Biochemist: A tryptophan stands out near the C-terminus of this target, the large-subunit ribosomal protein L7AE from Clostridium. How does the starting nanobody meet it?

Target: MKDRFISFLGITKKAGKVIEGYNKCEEALKKNSCYLIIVSQETSSNTKEKFERISNNKNIPMIVAYTSKDLSYALGKEGLNIIGIKDKSMANRLLQLWNGS

Starting nanobody: QVQLVESGGGLVQAGGSLRLSCAASGFTVSKYAMGWYRQAPGKQRELVAAISEEGSTDYGDSVKGRFTISRGNAKNTVYLQMNSLSVEDTAVYYCARLMKYWIDGEYRWVPSYWGQGTQVTVSS

Here is the predicted structure of the unmutated complex.
């Protein structure tokens, strides 16, 4: 897999800058300690809408990206659907790769 | 569940025209900013066109004057009319639902949802 986004997500995890899971990510959004939310494609509509509402209100970008399997493989952890990025520059780099700019 | 399905891609001769469609489900297309992106082989995905909730449009420099984004609200569909096509327009074209965020001192479009893409190939 030559996906630069996924590769950099792995680097971000190694740097200790990834928040994993529904509850931790919700808390991080509410405390403004997160700069990007990534939600898997198969996350329920209710959960996507909830995180979309919170992230929009907080001006924290949210993307719907990849399967849970792809995210879990990249991060070496099973069952991941919701991921937060707690470093601003790494979040900006991930967004740059996501937008293709 | 939000879904975006692109269609209308194909093979077209240089100088020709093509219209892409993006059928949206799970949301009302007029309530969100929408956009088209493209990715040529070996290149990064780039913004082609965006249309705001209010109808304001934004275009990539290389397509200004040739491409037109619009939406058919009754059909819940976003369109990209592509005229005067050249080989450099060959790419996979993706529909996206967009949100604008304040990032590093400027407002930037962030595609929250992507479609699967449709191939456009322009032959000389």
């Amino acid at each position: 897999m030559k996906d630069r986004f996924i590769s950099f997500l792995g680097i971000t995890k190694k740097a200790g800058k990834v928040i994993e899971g529904y509850n931790k990510c919700e808390e991080a959004l509410k405390k403004n300690s997160c700069y990007l939310i990534i939600v898997s494609q198969e996350t329920s509509s209710n959960t996507k809408e909830k995180f979309e509402r919170i992230s929009n209100n907080k001006n924290i970008p949210m993307i719907v990206a990849y399967t849970s399997k792809d995210l879990s493989y990249a991060l070496g952890k099973e069952g991941l659907n919701i991921i937060g990025i707690k470093d601003k520059s790494m979040a900006n780099r991930l967004l740059q790769l996501w937008n293709g700019s | 569940q939000v879904q975006l399905v692109e269609s209308g891609g194909g093979l077209v001769q240089a100088g020709g025209s093509l219209r892409l469609s993006c059928a949206a489900s799970g949301f009302t297309v007029s309530k969100y900013a929408m956009g088209w992106y493209r990715q040529a082989p070996g290149k990064q995905r780039e913004l082609v066109a965006a249309i705001s909730e209010e109808g304001s449009t934004d275009y990539g420099d290389s397509v200004k004057g040739r491409f037109t984004i619009s939406r058919g609200n009754a059909k819940n569909t976003v369109y990209l009319q592509m005229n005067s096509l050249s080989v450099e327009d060959t790419a996979v074209y993706y529909c996206a639902r967009l949100m604008k965020y304040w990032i590093d001192g400027e407002y930037r479009w962030v595609p929250s949802y992507w479609g699967q893409g449709t191939q456009v190939t322009v032959s000389s």

Structural biologist: That is Trp98, on a target helix, lying against the binder's framework Trp114. The binder's CDR3 also runs along the target's Met62 to Val64 strand and reaches Glu52 on another helix. Numbering is sequential along each chain, with no antibody scheme. Every structure and binding verdict here is computed, not measured. Each step mutates the template, meaning the best design so far.

Biochemist: Rank S112D against the template: which is predicted to bind more strongly?

Structural biologist: The template, by far. Ser112 in CDR3 hydrogen-bonds to the backbone of target Met62 and pairs backbone to backbone with Val64. The variant cannot be placed reliably, so I can only infer that a negative charge suits this strand edge poorly.

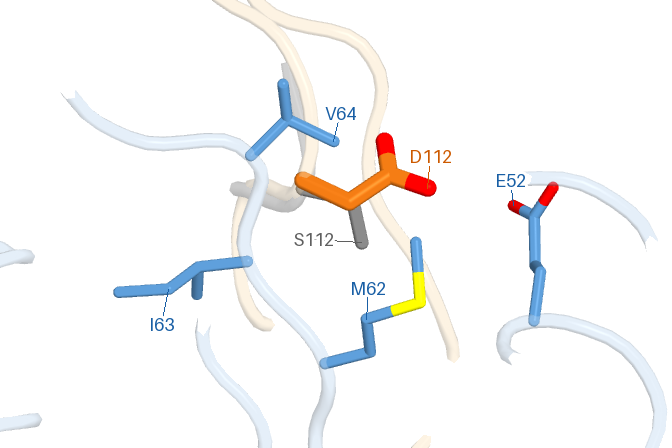
S112D laid onto the template's pose near target Met62, Ile63 and Val64, with the old side chain gray, the new one orange and target residues blue. Dashes in these pictures mark polar contacts in a single prediction; the text goes by what most predictions agree on, which may be fewer bonds.

Biochemist: Is Y113W an upgrade or a downgrade?

Structural biologist: A predicted downgrade. Tyr113 in CDR3 rests against target Val64. Tryptophan keeps that contact, reaches target Lys48 and hydrogen-bonds to Glu52, but binder Ser112 loses its bond to target Met62. The bigger ring may disturb the fit along the strand.

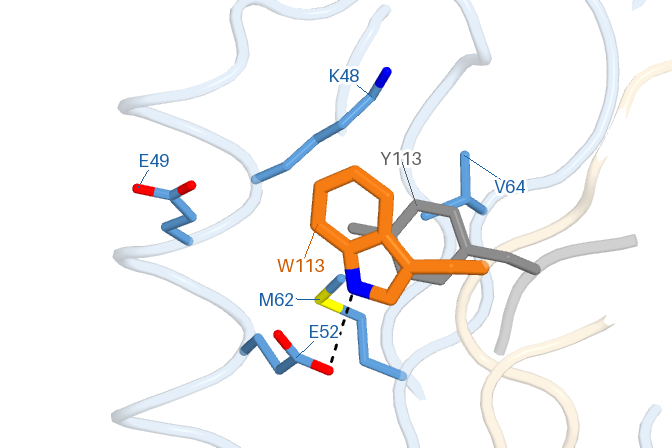
Y113W beside target Lys48, Glu52 and Val64.

Biochemist: Is M99Q+P111V expected to enhance or reduce affinity?

Structural biologist: It is expected to enhance it greatly, and this becomes the template. Both positions are in CDR3. Met99 leans on target Asn56, which glutamine only grazes. Val111 keeps proline's backbone hydrogen bond to target Trp98, adds one to Asn99 and nestles against that residue. Binder Trp114 gains contacts with both. Unlike proline, valine has a backbone NH to donate, which may help, but neither mutation can take the credit alone.

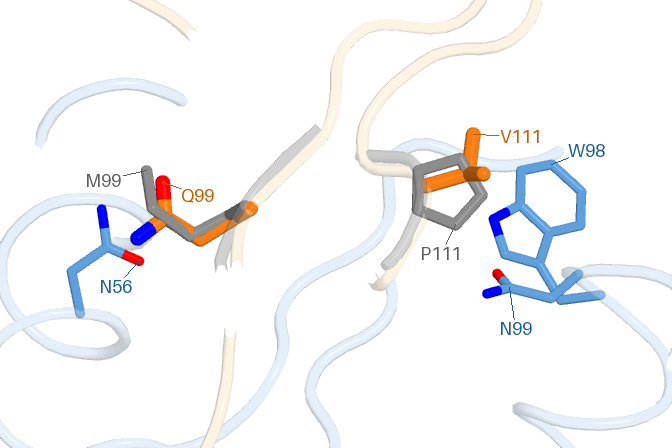
M99Q+P111V with target Asn56, Trp98 and Asn99.

Biochemist: What's the verdict on D104E+W109F?

Structural biologist: Unfavourable, with much weaker predicted binding. In CDR3, Glu104 retains aspartate's salt bridge to target Lys88 but loses its hydrogen bond to Asn92. Phe109 retains the backbone bond to target Asn99, while binder Trp114 loses its bond to target Trp98. The longer acid, the smaller ring or both could be responsible.

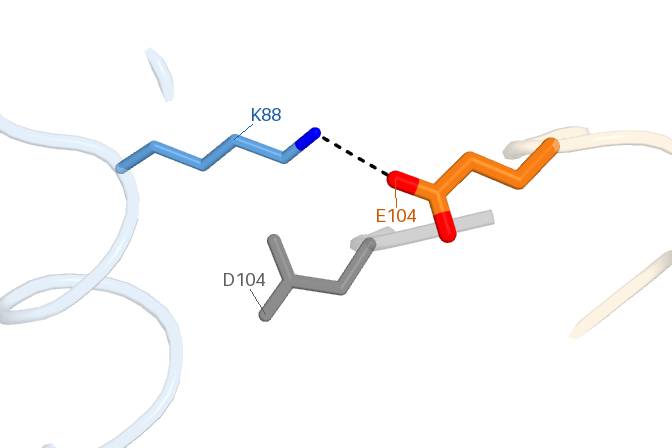
D104E near target Lys88, with the old binder laid onto the new pose.

Biochemist: Does Y101A improve binding?

Structural biologist: No, it makes modelled binding far worse. Tyr101 in CDR3 hydrogen-bonds to target Asn56 and covers the loop of Asn59, Ile60 and Pro61. Alanine reaches only Pro61, and binder Trp102 and Val110 also lose contacts with that loop. A methyl group seems too small to support this region.

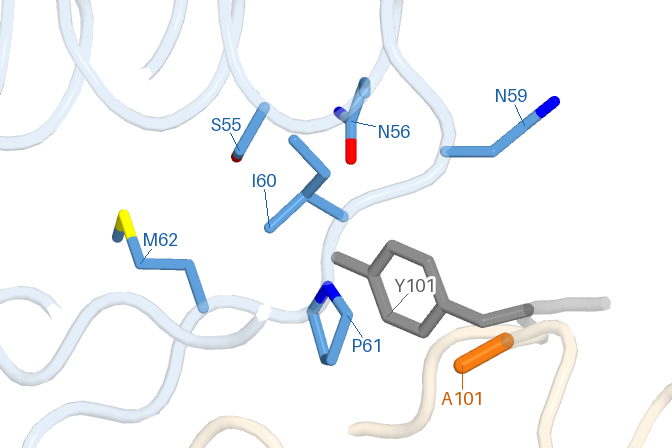
Y101A facing target Asn56, Asn59, Ile60 and Pro61.

Biochemist: Does R97K leave affinity intact?

Structural biologist: No, predicted affinity drops. Arg97, at the start of CDR3, forms a salt bridge with target Glu52, and so does lysine, so the contacts don't explain the loss. Perhaps arginine's broad, flat guanidinium meets the carboxylate with better geometry.

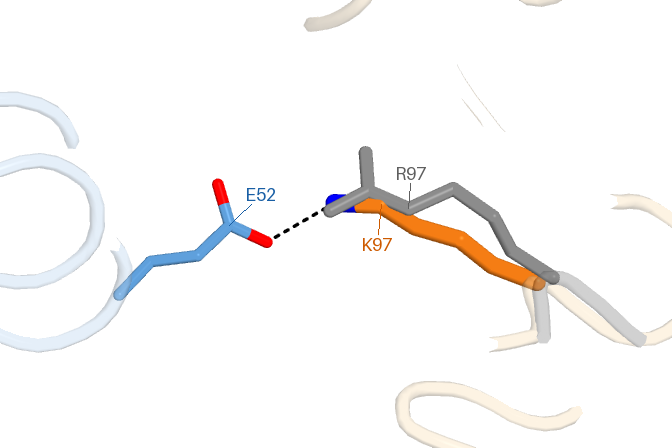
R97K opposite target Glu52.

Biochemist: Which ranks higher, W109Q+Y113W or the template?

Structural biologist: The template is predicted to bind much more strongly. Gln109 preserves the backbone bond to target Asn99, and Trp113 touches target Lys48 as well as Val64. Binder Tyr32 gains a hydrogen bond to target Glu52, but binder Gln1 loses its bond to Lys48, and binder Val110 leaves target Pro61. Y113W already fares poorly alone in the starting design; the share due to W109Q is uncertain.

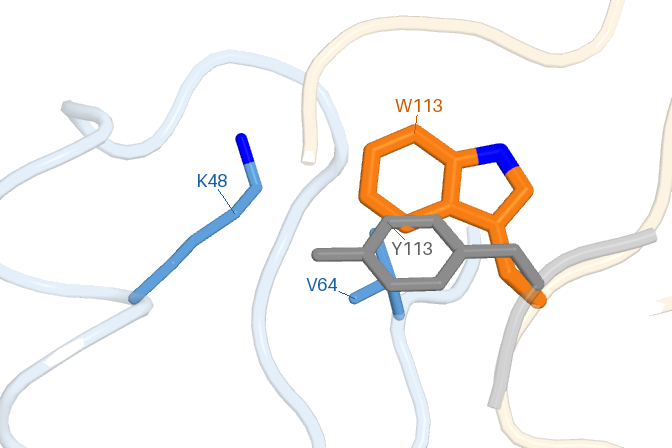
Y113W, one of the paired mutations, with target Lys48 and Val64.

Biochemist: Would Q99L count as an upgrade or a downgrade?

Structural biologist: A downgrade, as computed. Glutamine just brushes target Asn56, and leucine makes similarly faint contact with Asn56 and Glu52. Binder Gln1 gains a backbone bond to target Ser45. None of that accounts for the result, though an amide may suit these polar surroundings better than a hydrocarbon.

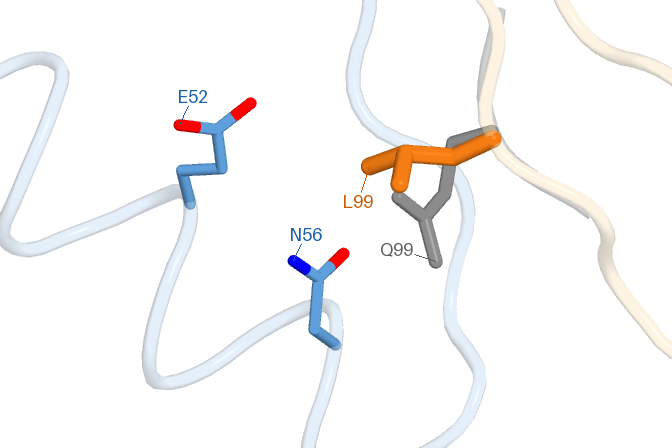
Q99L near target Glu52 and Asn56.

Biochemist: Should V111I+S112N raise or lower affinity?

Structural biologist: It is expected to lower it. Ile111 keeps its backbone bonds but leans on target Trp98 instead of Asn99. Asn112 stays paired with target Val64 and adds a bond to the Met62 backbone. Among other shifts, binder Trp114 loses its bond to target Trp98, and binder Tyr101 leaves target Asn59. The extra bulk may displace neighbours, though I can't separate the mutations.

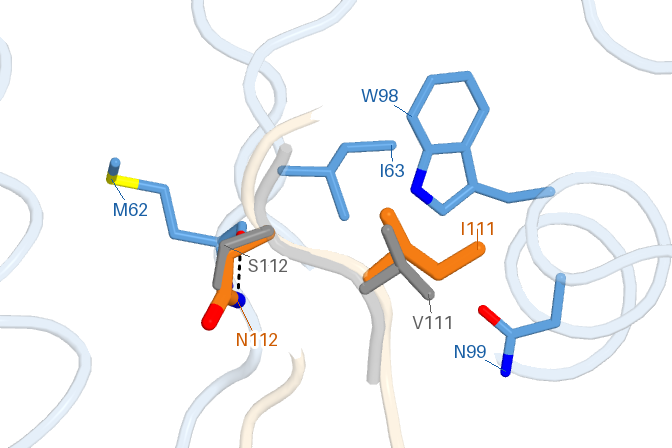
V111I+S112N with target Met62, Ile63, Trp98 and Asn99.

Biochemist: And the verdict on V111Y+Y113R?

Structural biologist: Strongly unfavourable in the prediction. The template's Val111 sits against target Asn99 and its Tyr113 against target Val64, but the variant has no trustworthy placement to compare. Crowding by the new ring, or a charge beside hydrophobic Val64, are only guesses.

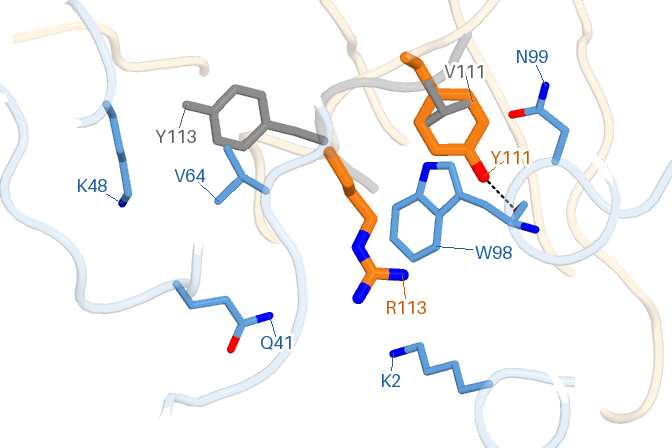
V111Y+Y113R with target Lys48, Val64, Trp98 and Asn99.

Biochemist: Does V110N strengthen binding?

Structural biologist: No, computed binding weakens. Val110 in CDR3 contacts target Pro61 and Leu95. Asparagine gives up Leu95 while hydrogen-bonding to target Asn99 and the Met62 backbone, and binder Trp109 loses its bond to Asn99. Burying an amide means stripping away water, and the new bonds probably don't repay that cost at a hydrophobic patch.

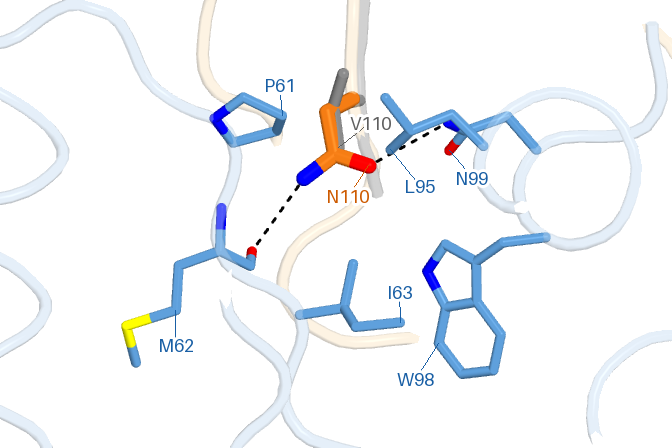
V110N among target Pro61, Met62, Leu95 and Asn99.

Biochemist: Is affinity preserved with R97I?

Structural biologist: No, it is predicted to fall sharply. The salt bridge to target Glu52 disappears, and isoleucine finds no lasting contact. Binder Tyr32 and Gln99 form hydrogen bonds to Glu52 instead, but neutral partners apparently cannot replace the positive charge.

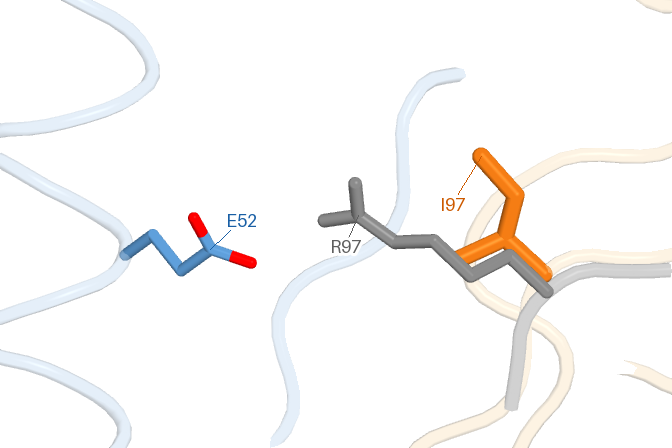
R97I beside target Glu52.

Biochemist: How does R97H+V110Y rank against the template?

Structural biologist: The template appears far stronger in the modelling. His97, shorter and probably neutral, fails to hold target Glu52. Tyr110 keeps target Pro61 and Leu95, adding Ile63 and a bond to the Met62 backbone, while binder Trp109 loses its bond to target Asn99. Given R97I, the missing salt bridge is a plausible cause; tyrosine's own effect is unknown.

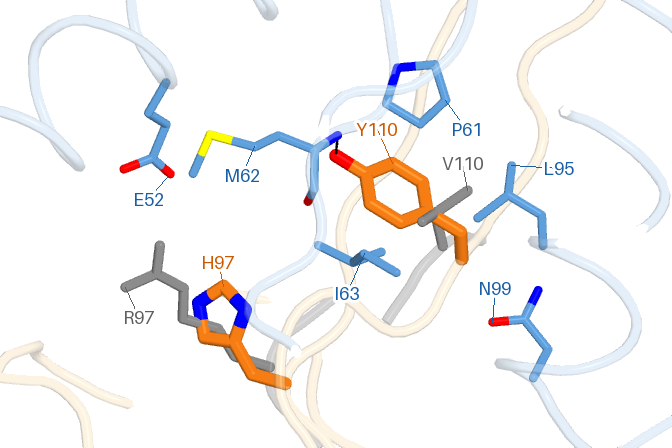
R97H+V110Y with target Glu52, Pro61, Met62, Ile63 and Leu95.

Biochemist: Upgrade or downgrade for Y101A+V111A?

Structural biologist: A large predicted downgrade. Ala101 again touches only target Pro61. Ala111 keeps its backbone bonds but no longer rests against target Asn99, and binder Trp114 loses that contact too, along with its bond to target Trp98. Y101A is very costly alone, so this step says little about V111A.

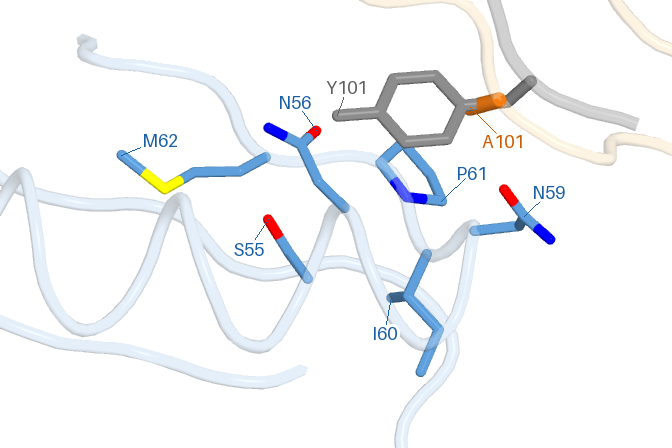
Y101A from this pair, near target Asn56, Asn59 and Pro61.

Biochemist: Is Y101V expected to be affinity-enhancing or affinity-reducing?

Structural biologist: Expected to be enhancing, and it joins the template. Valine gives up tyrosine's contacts with target Asn56 and Ile60 but holds Asn59 and Pro61, and binder Tyr113 gains a hydrogen bond to target Glu52. Set beside alanine, this suggests the position needs enough bulk to reach Asn59 as well as Pro61, which a compact, branched side chain can supply.

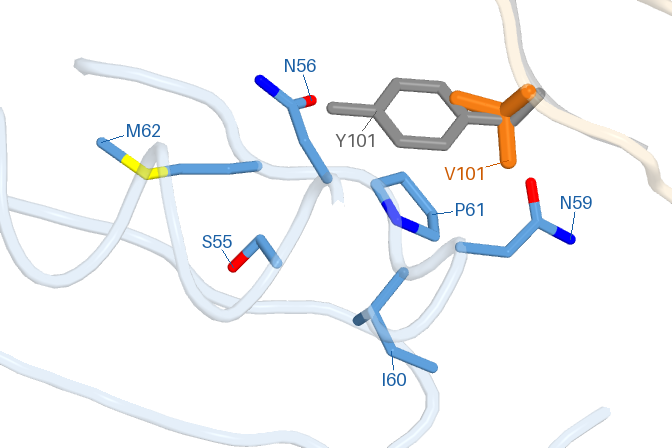
Y101V facing target Asn56, Asn59, Ile60 and Pro61.

Biochemist: What's the verdict on W109Y+V111L?

Structural biologist: Unfavourable, with far weaker binding predicted. Both positions keep their backbone bonds, but Leu111 lies against target Trp98 instead of Asn99. Binder Trp114 loses its Trp98 bond and Asn99 contact, and binder Val101 leaves target Asn59. New bonds from framework Arg45 to target Trp98 and Ser101 apparently don't compensate. The shift resembles that with isoleucine at 111, but W109Y may contribute.

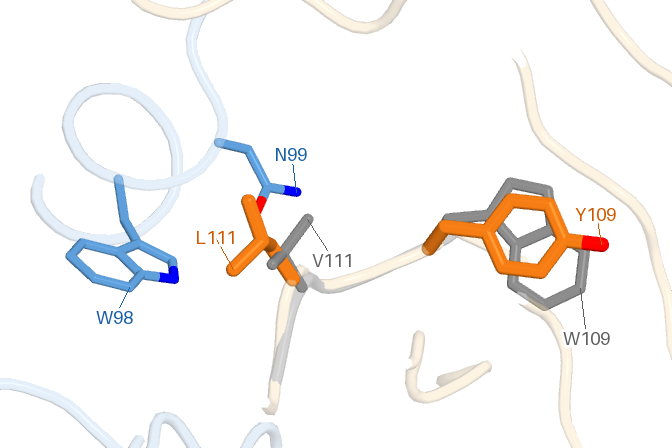
W109Y+V111L beside target Trp98 and Asn99.

Biochemist: Which design comes out best overall?

Structural biologist: The one carrying M99Q+Y101V+P111V. It is predicted to bind far better than the start, with a confidently modelled interface. In this complex, binder Gln99 hydrogen-bonds to target Asn56 and the backbones of Ile60 and Met62.

Its sequence: QVQLVESGGGLVQAGGSLRLSCAASGFTVSKYAMGWYRQAPGKQRELVAAISEEGSTDYGDSVKGRFTISRGNAKNTVYLQMNSLSVEDTAVYYCARLQKVWIDGEYRWVVSYWGQGTQVTVSS

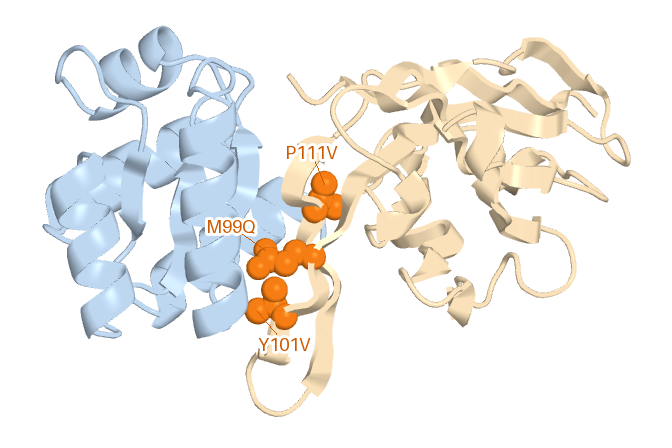
The whole final complex, with the target pale blue, the binder pale orange and side chains that differ from the start as orange spheres.

Biochemist: So what does this target want from a binder?

Structural biologist: The predictions favour an interface carried mainly by CDR3. Binder position 97 needs a positive charge facing target Glu52, with arginine ahead of lysine. Glutamine does better than leucine at 99. Valine suits both 101, against target Asn59 and Pro61, and 110, against target Pro61 and Leu95. Along the target's strand, the preference is for the binder's small, neutral Ser112 and its Tyr113.

The favoured design also sets binder Val111 and Trp114 against target Trp98 and Asn99, keeps Trp109 nearby, and pairs its Asp104 with target Lys88. That evidence is less direct, since 104, 109 and 111 change only in paired mutations and 114 never changes.

The predictions argue against losing the charge at 97, shrinking 101 to alanine, or placing asparagine at 110, aspartate at 112 or tryptophan at 113. Side chains larger than valine at 111 deserve caution. On this surface, extra contacts often fail to pay when they come at the cost of existing ones.